A phenylalanine flanked by arginines stands out on the helical site targeted here, offering an oily ring amid positive charge. It belongs to a tetratricopeptide repeat-containing protein from Nitratireductor, and its partner is a 73-residue minibinder.

Target sequence: MRPHINGPASGTVPPASLGPTFDLRWRTLTEEANALYRGGDTASARKCYEAALSEAERLLDAVAAEHDARPAPIIYNVSCHNLAELARALGENAEAEAYCRRAYERLLAVAQNPASPLELRISCVRNLRNALAELTVRLNERHAPPGELDRIVEPVRNAAFSVFRIARHAELARDNCPHCPLS

Starting binder: MLDGMSKEEREEAEFQKVLDKMEEAFAAGDAEALKKLREQAIEMLDPDEYEKYSEFFFFFDDEEFKELVYGER

Co-folded model of the target and the binder:
């Protein structure tokens, strides 16, 4: 089975006016890795995908600094899942699962962290759908016990519920006019 | 009808009660209750509000979520 090159990842270009430089290094590495993979040079592709993942991690870590990093969770998923698909194509199923788990755990940790910016937590919850899907594909392929699946499901549902309630409260507070007569 | 609460405040209080019940149903493993409460919560939102939160409601859709996670069994 060929690695799944996520179409949204290939199309995760910010609007032209926002500057292509935010994720330029990541896009360059990923595009080079994709070309190397298609050409059959899987060793070089792996190195480029690994460098892309390191850059994706840097972008996700920088989110609290100064950037609108809403694409950073998408970028992180794509990088982990590219390495997972390469590993699966090479018959390294344990490594494939480990990369899927890495994406799941990283996004979940951000979603669960009240110190993380709310918009980033919301983005991570939304992207946990894909991260969970990819991880469960690998778990189901090895016939993981249902208890193992339940253990990865429960924290995501808890995080989604918690973030949803916080996002709802923040939305309602923003919509309320501070000048309303009875506030 | 309470004079001290606006219609919007009463509706939000009822919505929050539904969310509280959803949390209890989830913790109890009560899939039938969760399904009904999720549908009730969605019906209490107008379409624009639902669209903002649709990904979160996916995680509460027990049938669709089970298909995603457990796949073809």
């Amino acid at each position: 089975m060929r690695p799944h090159i996520n179409g949204p990842a290939s199309g995760t270009v910010p609007p032209a006016s926002l500057g292509p430089t935010f994720d330029l290094r990541w896009r360059t590495l990923t595009e080079e890795a994709n070309a190397l993979y298609r050409g059959g040079d899987t060793a070089s592709a792996r190195k480029c995908y690994e460098a892309a993942l390191s850059e994706a991690e840097r972008l996700l870590d920088a989110v609290a600094a100064e950037h609108d990093a809403r694409p950073a969770p998408i970028i992180y998923n794509v990088s982990c899942h590219n390495l997972a698909e390469l590993a699966r194509a090479l018959g390294e199923n344990a490594e494939a699962e480990a990369y899927c788990r890495r994406a799941y755990e990283r996004l979940l940790a951000v979603a669960q962290n009240p110190a993380s910016p709310l918009e980033l937590r919301i983005s991570c919850v939304r992207n946990l759908r894909n991260a969970l899907a990819e991880l469960t594909v690998r778990l189901n392929e090895r016939h993981a016990p249902p208890g193992e699946l339940d253990r990865i499901v429960e924290p995501v549902r808890n995080a989604a519920f918690s973030v949803f309630r916080i996002a709802r409260h923040a939305e309602l507070a923003r919509d309320n006019c501070p000048h309303c007569p009875l506030s | 009808m309470l004079d001290g609460m606006s219609k919007e405040e009463r509706e939000e209080a009822e919505f929050q009660k539904v969310l509280d019940k959803m949390e209890e149903a989830f913790a109890a493993g009560d899939a039938e209750a969760l399904k009904k409460l999720r549908e009730q919560a969605i019906e209490m939102l107008d379409p624009d509000e639902y669209e903002k939160y649709s990904e979160f409601f996916f995680f509460f859709d027990d049938e669709e979520f089970k298909e995603l996670v457990y796949g073809e069994r």

That phenylalanine is Phe164. Here, residues numbered above 100 are the target's, and the rest are the binder's. All structures and binding effects are computed estimates that have not been tested experimentally. Each design is built on the incumbent, the best so far, and its swaps carry forward only if it takes over.

## Design 1: Positions 16 and 56

Gln16→Thr changes a helix 1 residue that hydrogen-bonds to Arg165. Phe56→His changes a helix 3 ring lying against Ile122, Val125, Val163 and Phe164. The design underperforms in silico. Thr16 hardly reaches Arg165, and His56 keeps only Ile122 and Val125. Lost reach or added polarity could be responsible.

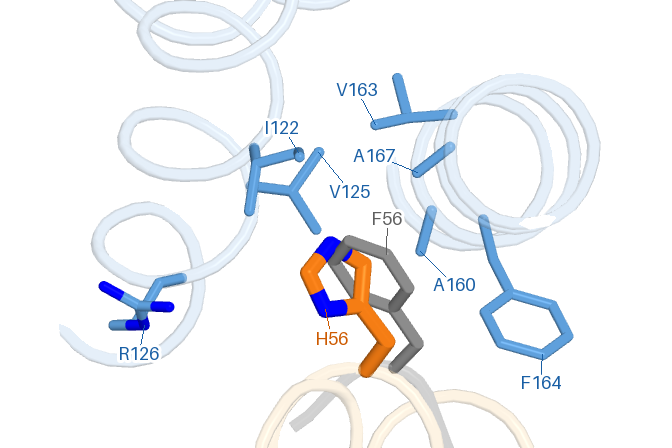
Phe56→His near target Ile122, Val125, Val163 and Phe164, with the old side chain gray, the new one orange and target residues blue. Each close-up shows one of several predicted models, with close polar atoms joined by dashes; the discussion ignores those that don't recur across predictions.

## Design 2: Position 55

Glu55→Asp shortens a helix 3 acid that rests on Arg126 and pairs with Arg129. The modelled interaction gets stronger, making this the incumbent. Asp55 now forms its salt bridge with Arg126, so the shorter chain may better align its charge with the arginine it already touches.

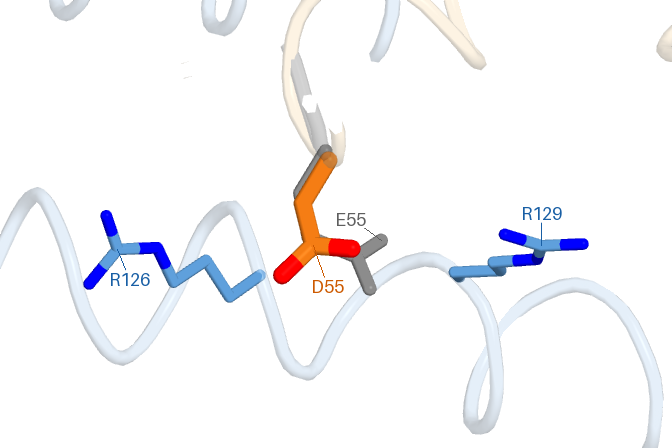
Glu55→Asp beside target Arg126 and Arg129.

## Design 3: Positions 12 and 59

Glu12→Leu removes helix 1's salt bridge to Arg168. Phe59→Trp enlarges a helix 3 ring nestled among Val125, Leu128, Arg129, Val156 and Ala160. The modelled interaction weakens. Trp59 trades Val125 for Leu132, while Leu12 finds no lasting partner. Nearby, Phe15 leaves Phe164 and Asp20 leaves Arg165, suggesting a loosened helix 1.

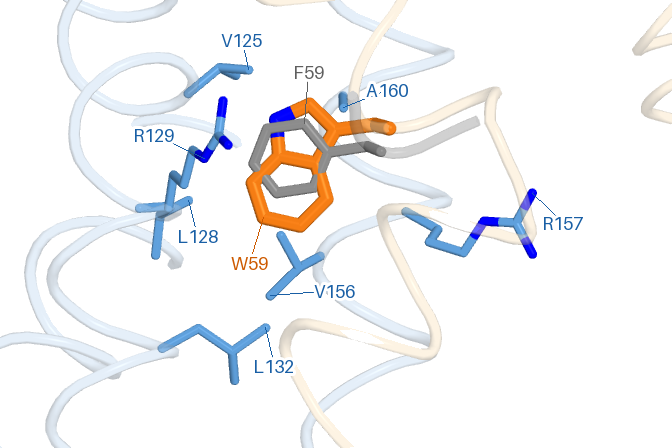
Phe59→Trp among target Val125, Leu128, Leu132 and Val156.

## Design 4: Positions 56 and 61

Phe56→Ile removes the ring from its hydrophobic patch, and Asp61→Asn neutralizes a loop residue that grazes Arg157. Computed performance is about level. Ile56 touches only Val125 and Ala160, and Asn61 has no steady partner. The contacts do not explain why this costs so little.

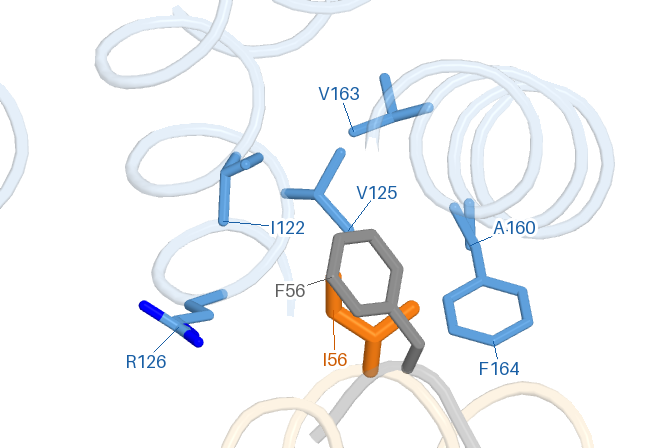
Phe56→Ile near target Val125, Ala160 and Phe164.

## Design 5: Positions 59 and 65

Phe59→Trp returns to the pocket by Val125 and Leu128, alongside Phe65→Val, which shrinks a helix 4 residue touching Leu132, Val153 and Arg157. This pair outperforms in silico and carries forward. Trp59 reaches Leu132 and hydrogen-bonds to the Val125 backbone, while Val65 retains only Val153. The smaller neighbor may make room for tryptophan, though neither swap is tested alone.

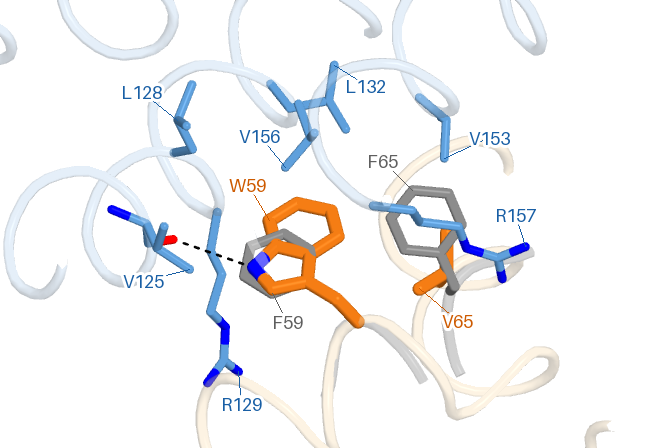
Phe59→Trp and Phe65→Val around target Val125, Leu132 and Val153.

## Design 6: Positions 19 and 26

Both swaps lie in helix 1: Leu19→Pro at a contact with Phe164 and Arg165, and Phe26→Trp at one with Arg157 and Asn158. The result underperforms in silico. Pro19 touches Arg168 instead, Trp26 meets Arg157 and Phe161, and Glu12 loses its salt bridge. Proline lacks the backbone hydrogen a helix needs, making it a plausible culprit.

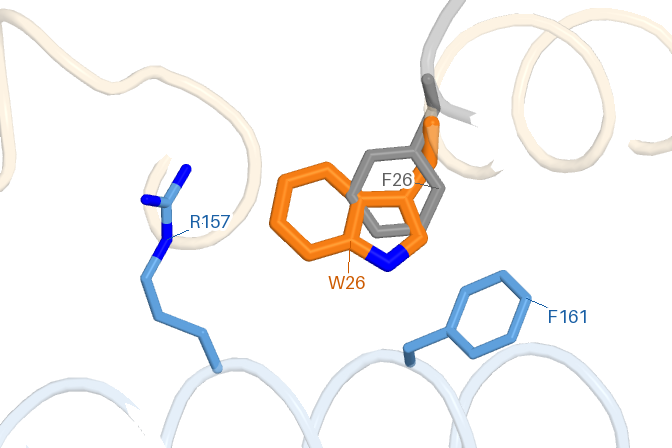
Phe26→Trp near target Arg157 and Phe161, with the old binder laid onto the new pose.

## Design 7: Positions 26 and 73

Phe26→Ser strips the ring from Arg157 and Asn158, while Arg73→Trp changes the last residue, which brushes Val137. The modelled interaction is essentially unchanged. Ser26 scarcely meets Arg157, and Trp73 makes no lasting contact. A ring at position 26 appears dispensable.

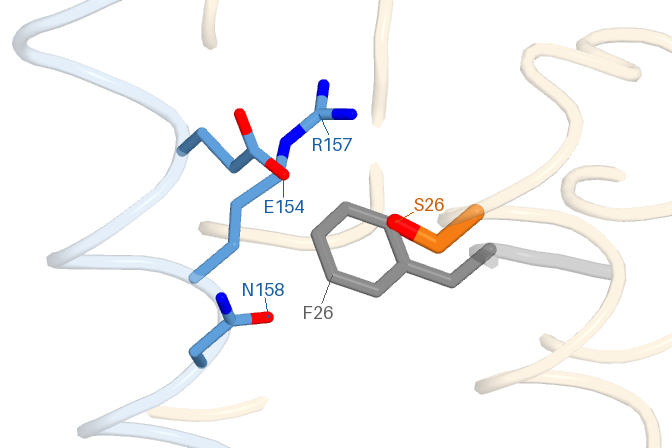
Phe26→Ser near target Glu154, Arg157 and Asn158.

## Design 8: Position 56

Phe56→Tyr adds a hydroxyl to a ring that, in this incumbent, contacts Phe161 and Phe164. The modelled interaction gets weaker. Tyr56 lies against Val125, Val163 and Phe164, and Trp59 loses its hydrogen bond to Val125. The hydroxyl probably fits poorly in these oily surroundings.

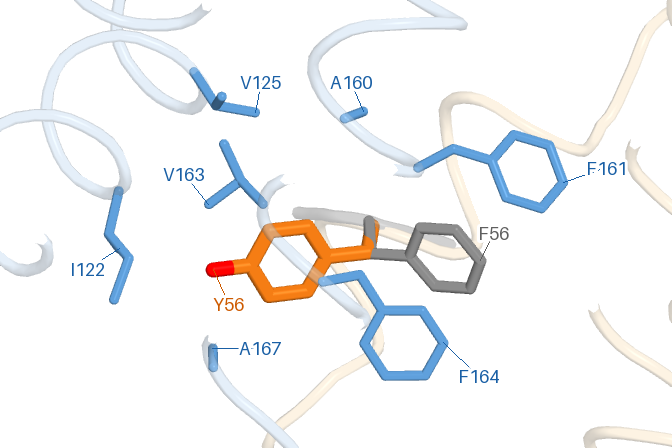
Phe56→Tyr among target Val125, Phe161, Val163 and Phe164.

## Design 9: Positions 26 and 52

Phe26→Leu trims the side chain facing Arg157 and Asn158. Lys52→Arg alters helix 3's salt-bridge partner for Glu171. Together they outperform in silico and join the incumbent. Leu26 touches Arg157 and Phe161, while Arg52 keeps the bridge and gains a backbone hydrogen bond with Arg126. Either could help, and Trp59's bond to Val125 disappears without preventing the gain.

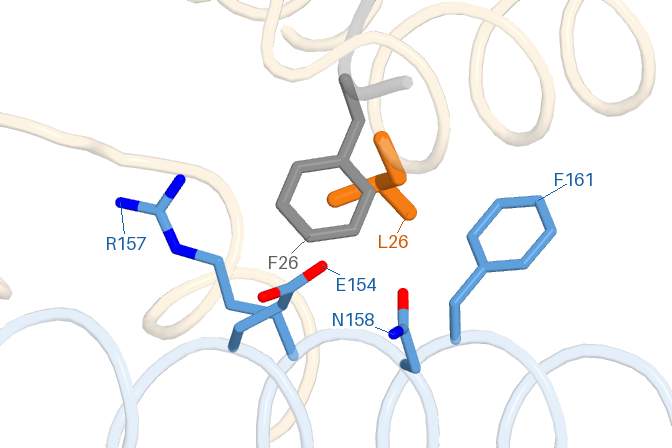
Phe26→Leu near target Arg157, Asn158 and Phe161.

## Design 10: Positions 15 and 19

In helix 1, Phe15→Ile replaces a ring on Phe164 and Arg168, and Leu19→Phe enlarges a residue on Phe161, Phe164 and Arg165. The design roughly ties in silico. Ile15 almost loses touch, but Phe19 keeps leucine's partners and adds Arg168, perhaps compensating.

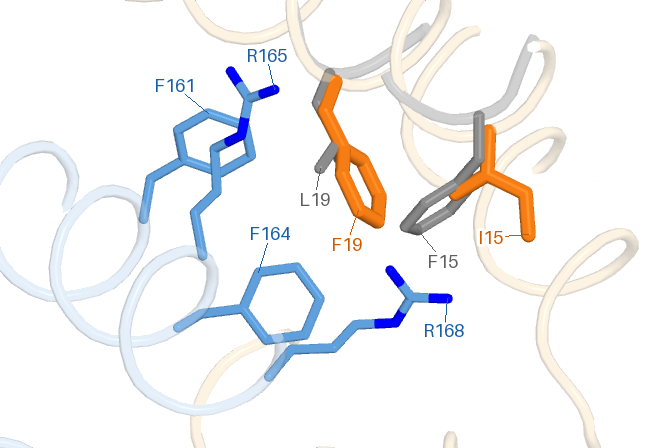
Phe15→Ile and Leu19→Phe facing target Phe161, Phe164, Arg165 and Arg168.

## Design 11: Position 20

Asp20→Asn removes the charge from a helix 1 salt bridge with Arg165. Little changes in the modelled interaction. Asn20 hydrogen-bonds to the same arginine, so a neutral polar partner seems sufficient.

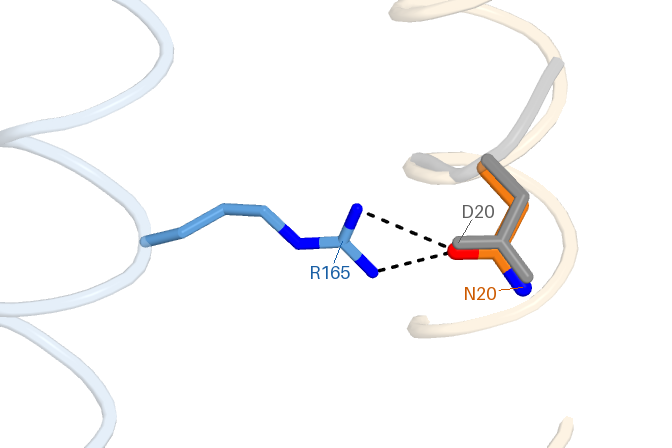
Asp20→Asn beside target Arg165.

## Design 12: Position 52

Arg52→Asn replaces the residue linking Glu171 and Arg126. Predicted binding holds about steady. The salt bridge goes but the backbone hydrogen bond with Arg126 stays, suggesting that the charge pair contributes little.

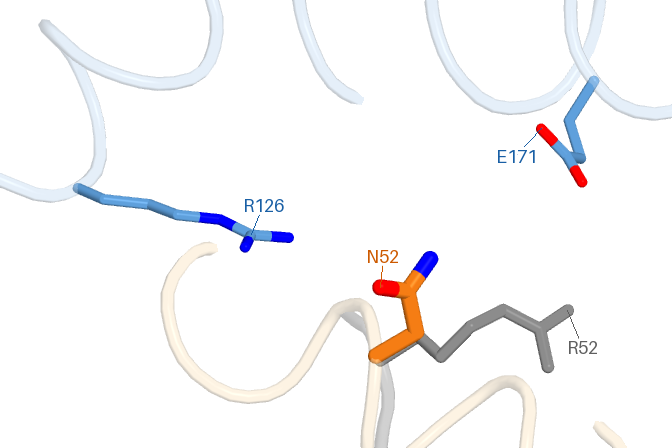
Arg52→Asn near target Arg126 and Glu171.

## Design 13: Positions 16 and 55

Gln16→Glu puts a charge on a hydrogen-bond partner of Arg165, and Asp55→Glu lengthens the acid paired with Arg126. The two perform much like the incumbent in silico. Glu16 bridges to Arg165 and hydrogen-bonds to His169, while Glu55 returns to Arg129. A gain at 16 might offset giving up the earlier improvement at 55.

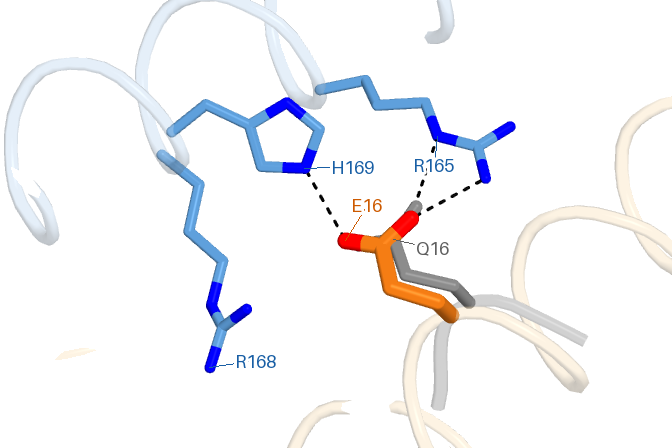
Gln16→Glu near target Arg165, Arg168 and His169.

## Design 14: Position 19

Leu19→Pro now comes alone, replacing a contact with Phe161, Phe164 and Arg165. The modelled interaction becomes far weaker. Pro19 only skims the two rings, and Gln16 loses a hydrogen bond to Arg165. Lost packing and a distorted helix probably both contribute.

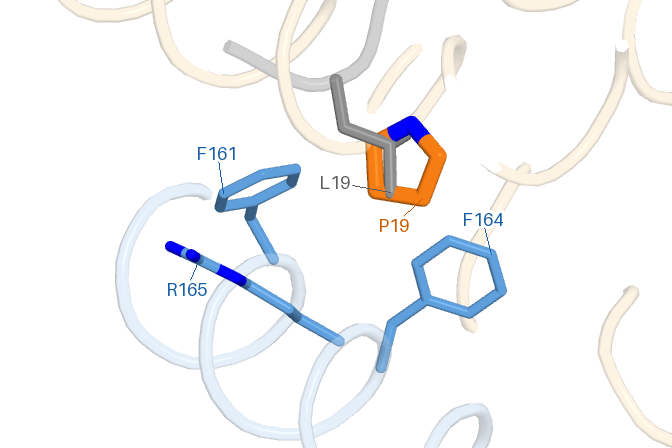
Leu19→Pro facing target Phe161, Phe164 and Arg165.

## Design 15: Positions 12 and 60

Glu12→Gln neutralizes the partner of Arg168, and Phe60→Pro replaces a helix 3 ring resting on Ala160 and Phe161. This design underperforms by a wide margin in silico. Gln12 still hydrogen-bonds to Arg168, whereas Pro60 loses the packing and makes only a backbone hydrogen bond with Arg157. The proline is the likelier cause, although it is not isolated.

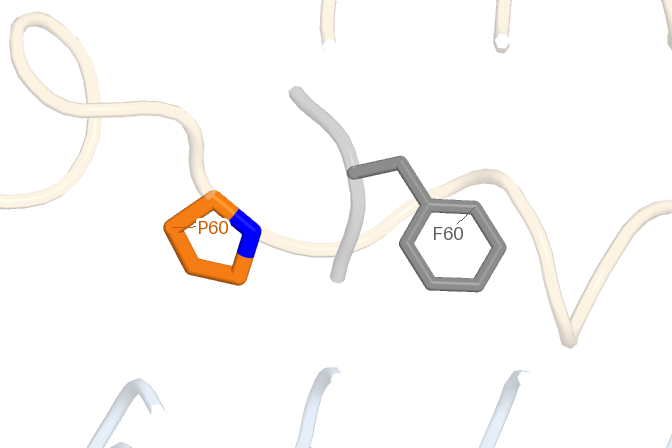
Phe60→Pro, with the old binder laid onto the new pose.

## Design 16: Positions 12 and 68

Glu12→Leu again removes the bridge to Arg168, now with Leu68→Asn at a helix 4 contact with Arg129 and Ala133. The modelled interaction stays about the same. Both new residues sit almost clear of the target, so these positions look tolerant. Leu12 alone is therefore a doubtful explanation for design 3.

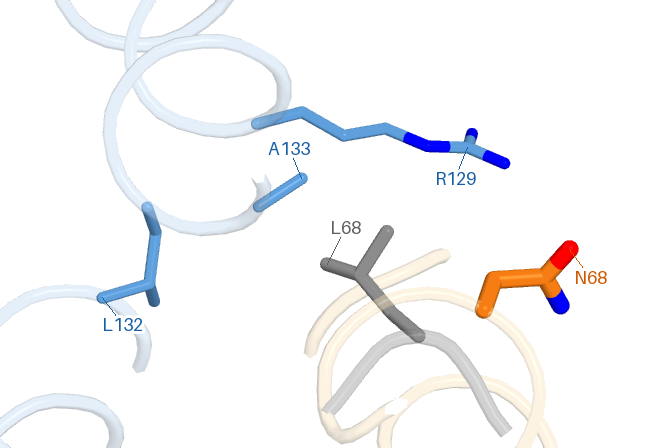
Leu68→Asn near target Arg129, Leu132 and Ala133.

## Design 17: Positions 15 and 20

Phe15→Arg puts a positive charge where a ring meets Phe164 and Arg168, and Asp20→Ala deletes an acid paired with Arg165. The modelled interaction weakens sharply. Neither new residue holds a contact, and the binder shifts, bringing Arg52 near the like-charged Arg168. Lost packing and extra positive charge facing arginines probably combine.

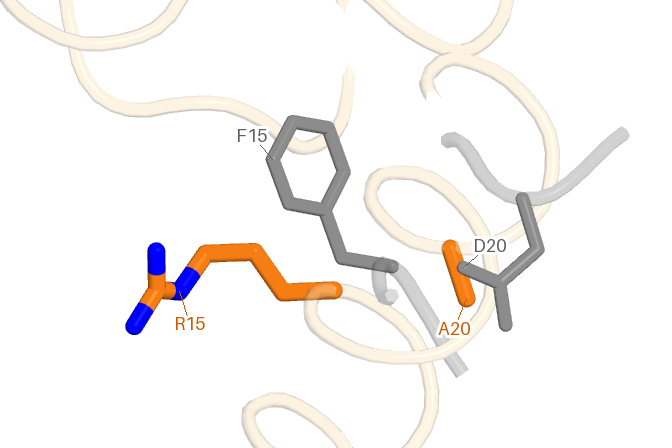
Phe15→Arg and Asp20→Ala, with the old binder laid onto the new pose.

## What this target wants

The best overall is design 9, carrying Phe26→Leu, Lys52→Arg, Glu55→Asp, Phe59→Trp and Phe65→Val. It far outperforms the start in silico, with a confidently predicted interface.

Final binder: MLDGMSKEEREEAEFQKVLDKMEEALAAGDAEALKKLREQAIEMLDPDEYERYSDFFFWFDDEEVKELVYGER

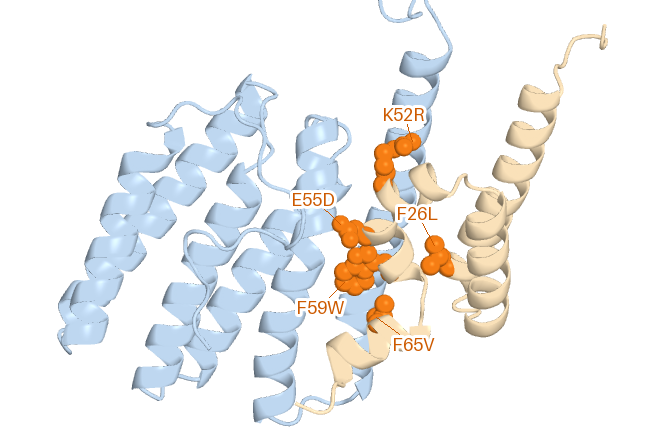
The final complex, with the target pale blue, the binder pale orange and side chains that differ from the start as orange spheres.

The predictions favor a hydrophobic center over the target's Phe161 and Phe164, supplied by binder Phe15, Leu19, Phe56 and Phe60. Some reshaping is tolerated, including Ile15 with Phe19, or Ile56. Toward Leu132 and Val156, they favor Trp59 combined with the smaller Val65.

Around that center, they favor acidic or polar partners for the target's arginines: aspartate at 55 for Arg126, and hydrogen-bonding or acidic side chains at 16 and 20 for Arg165. Leu26 and Arg52 help as a pair, though each position accepts a small polar residue, and the salt bridges from 12, 20 and 52 each look expendable.

The models argue against proline at 19 and probably 60, tyrosine and possibly histidine at 56, and trading a ring and an acid on helix 1 for arginine and alanine opposite this positively charged surface.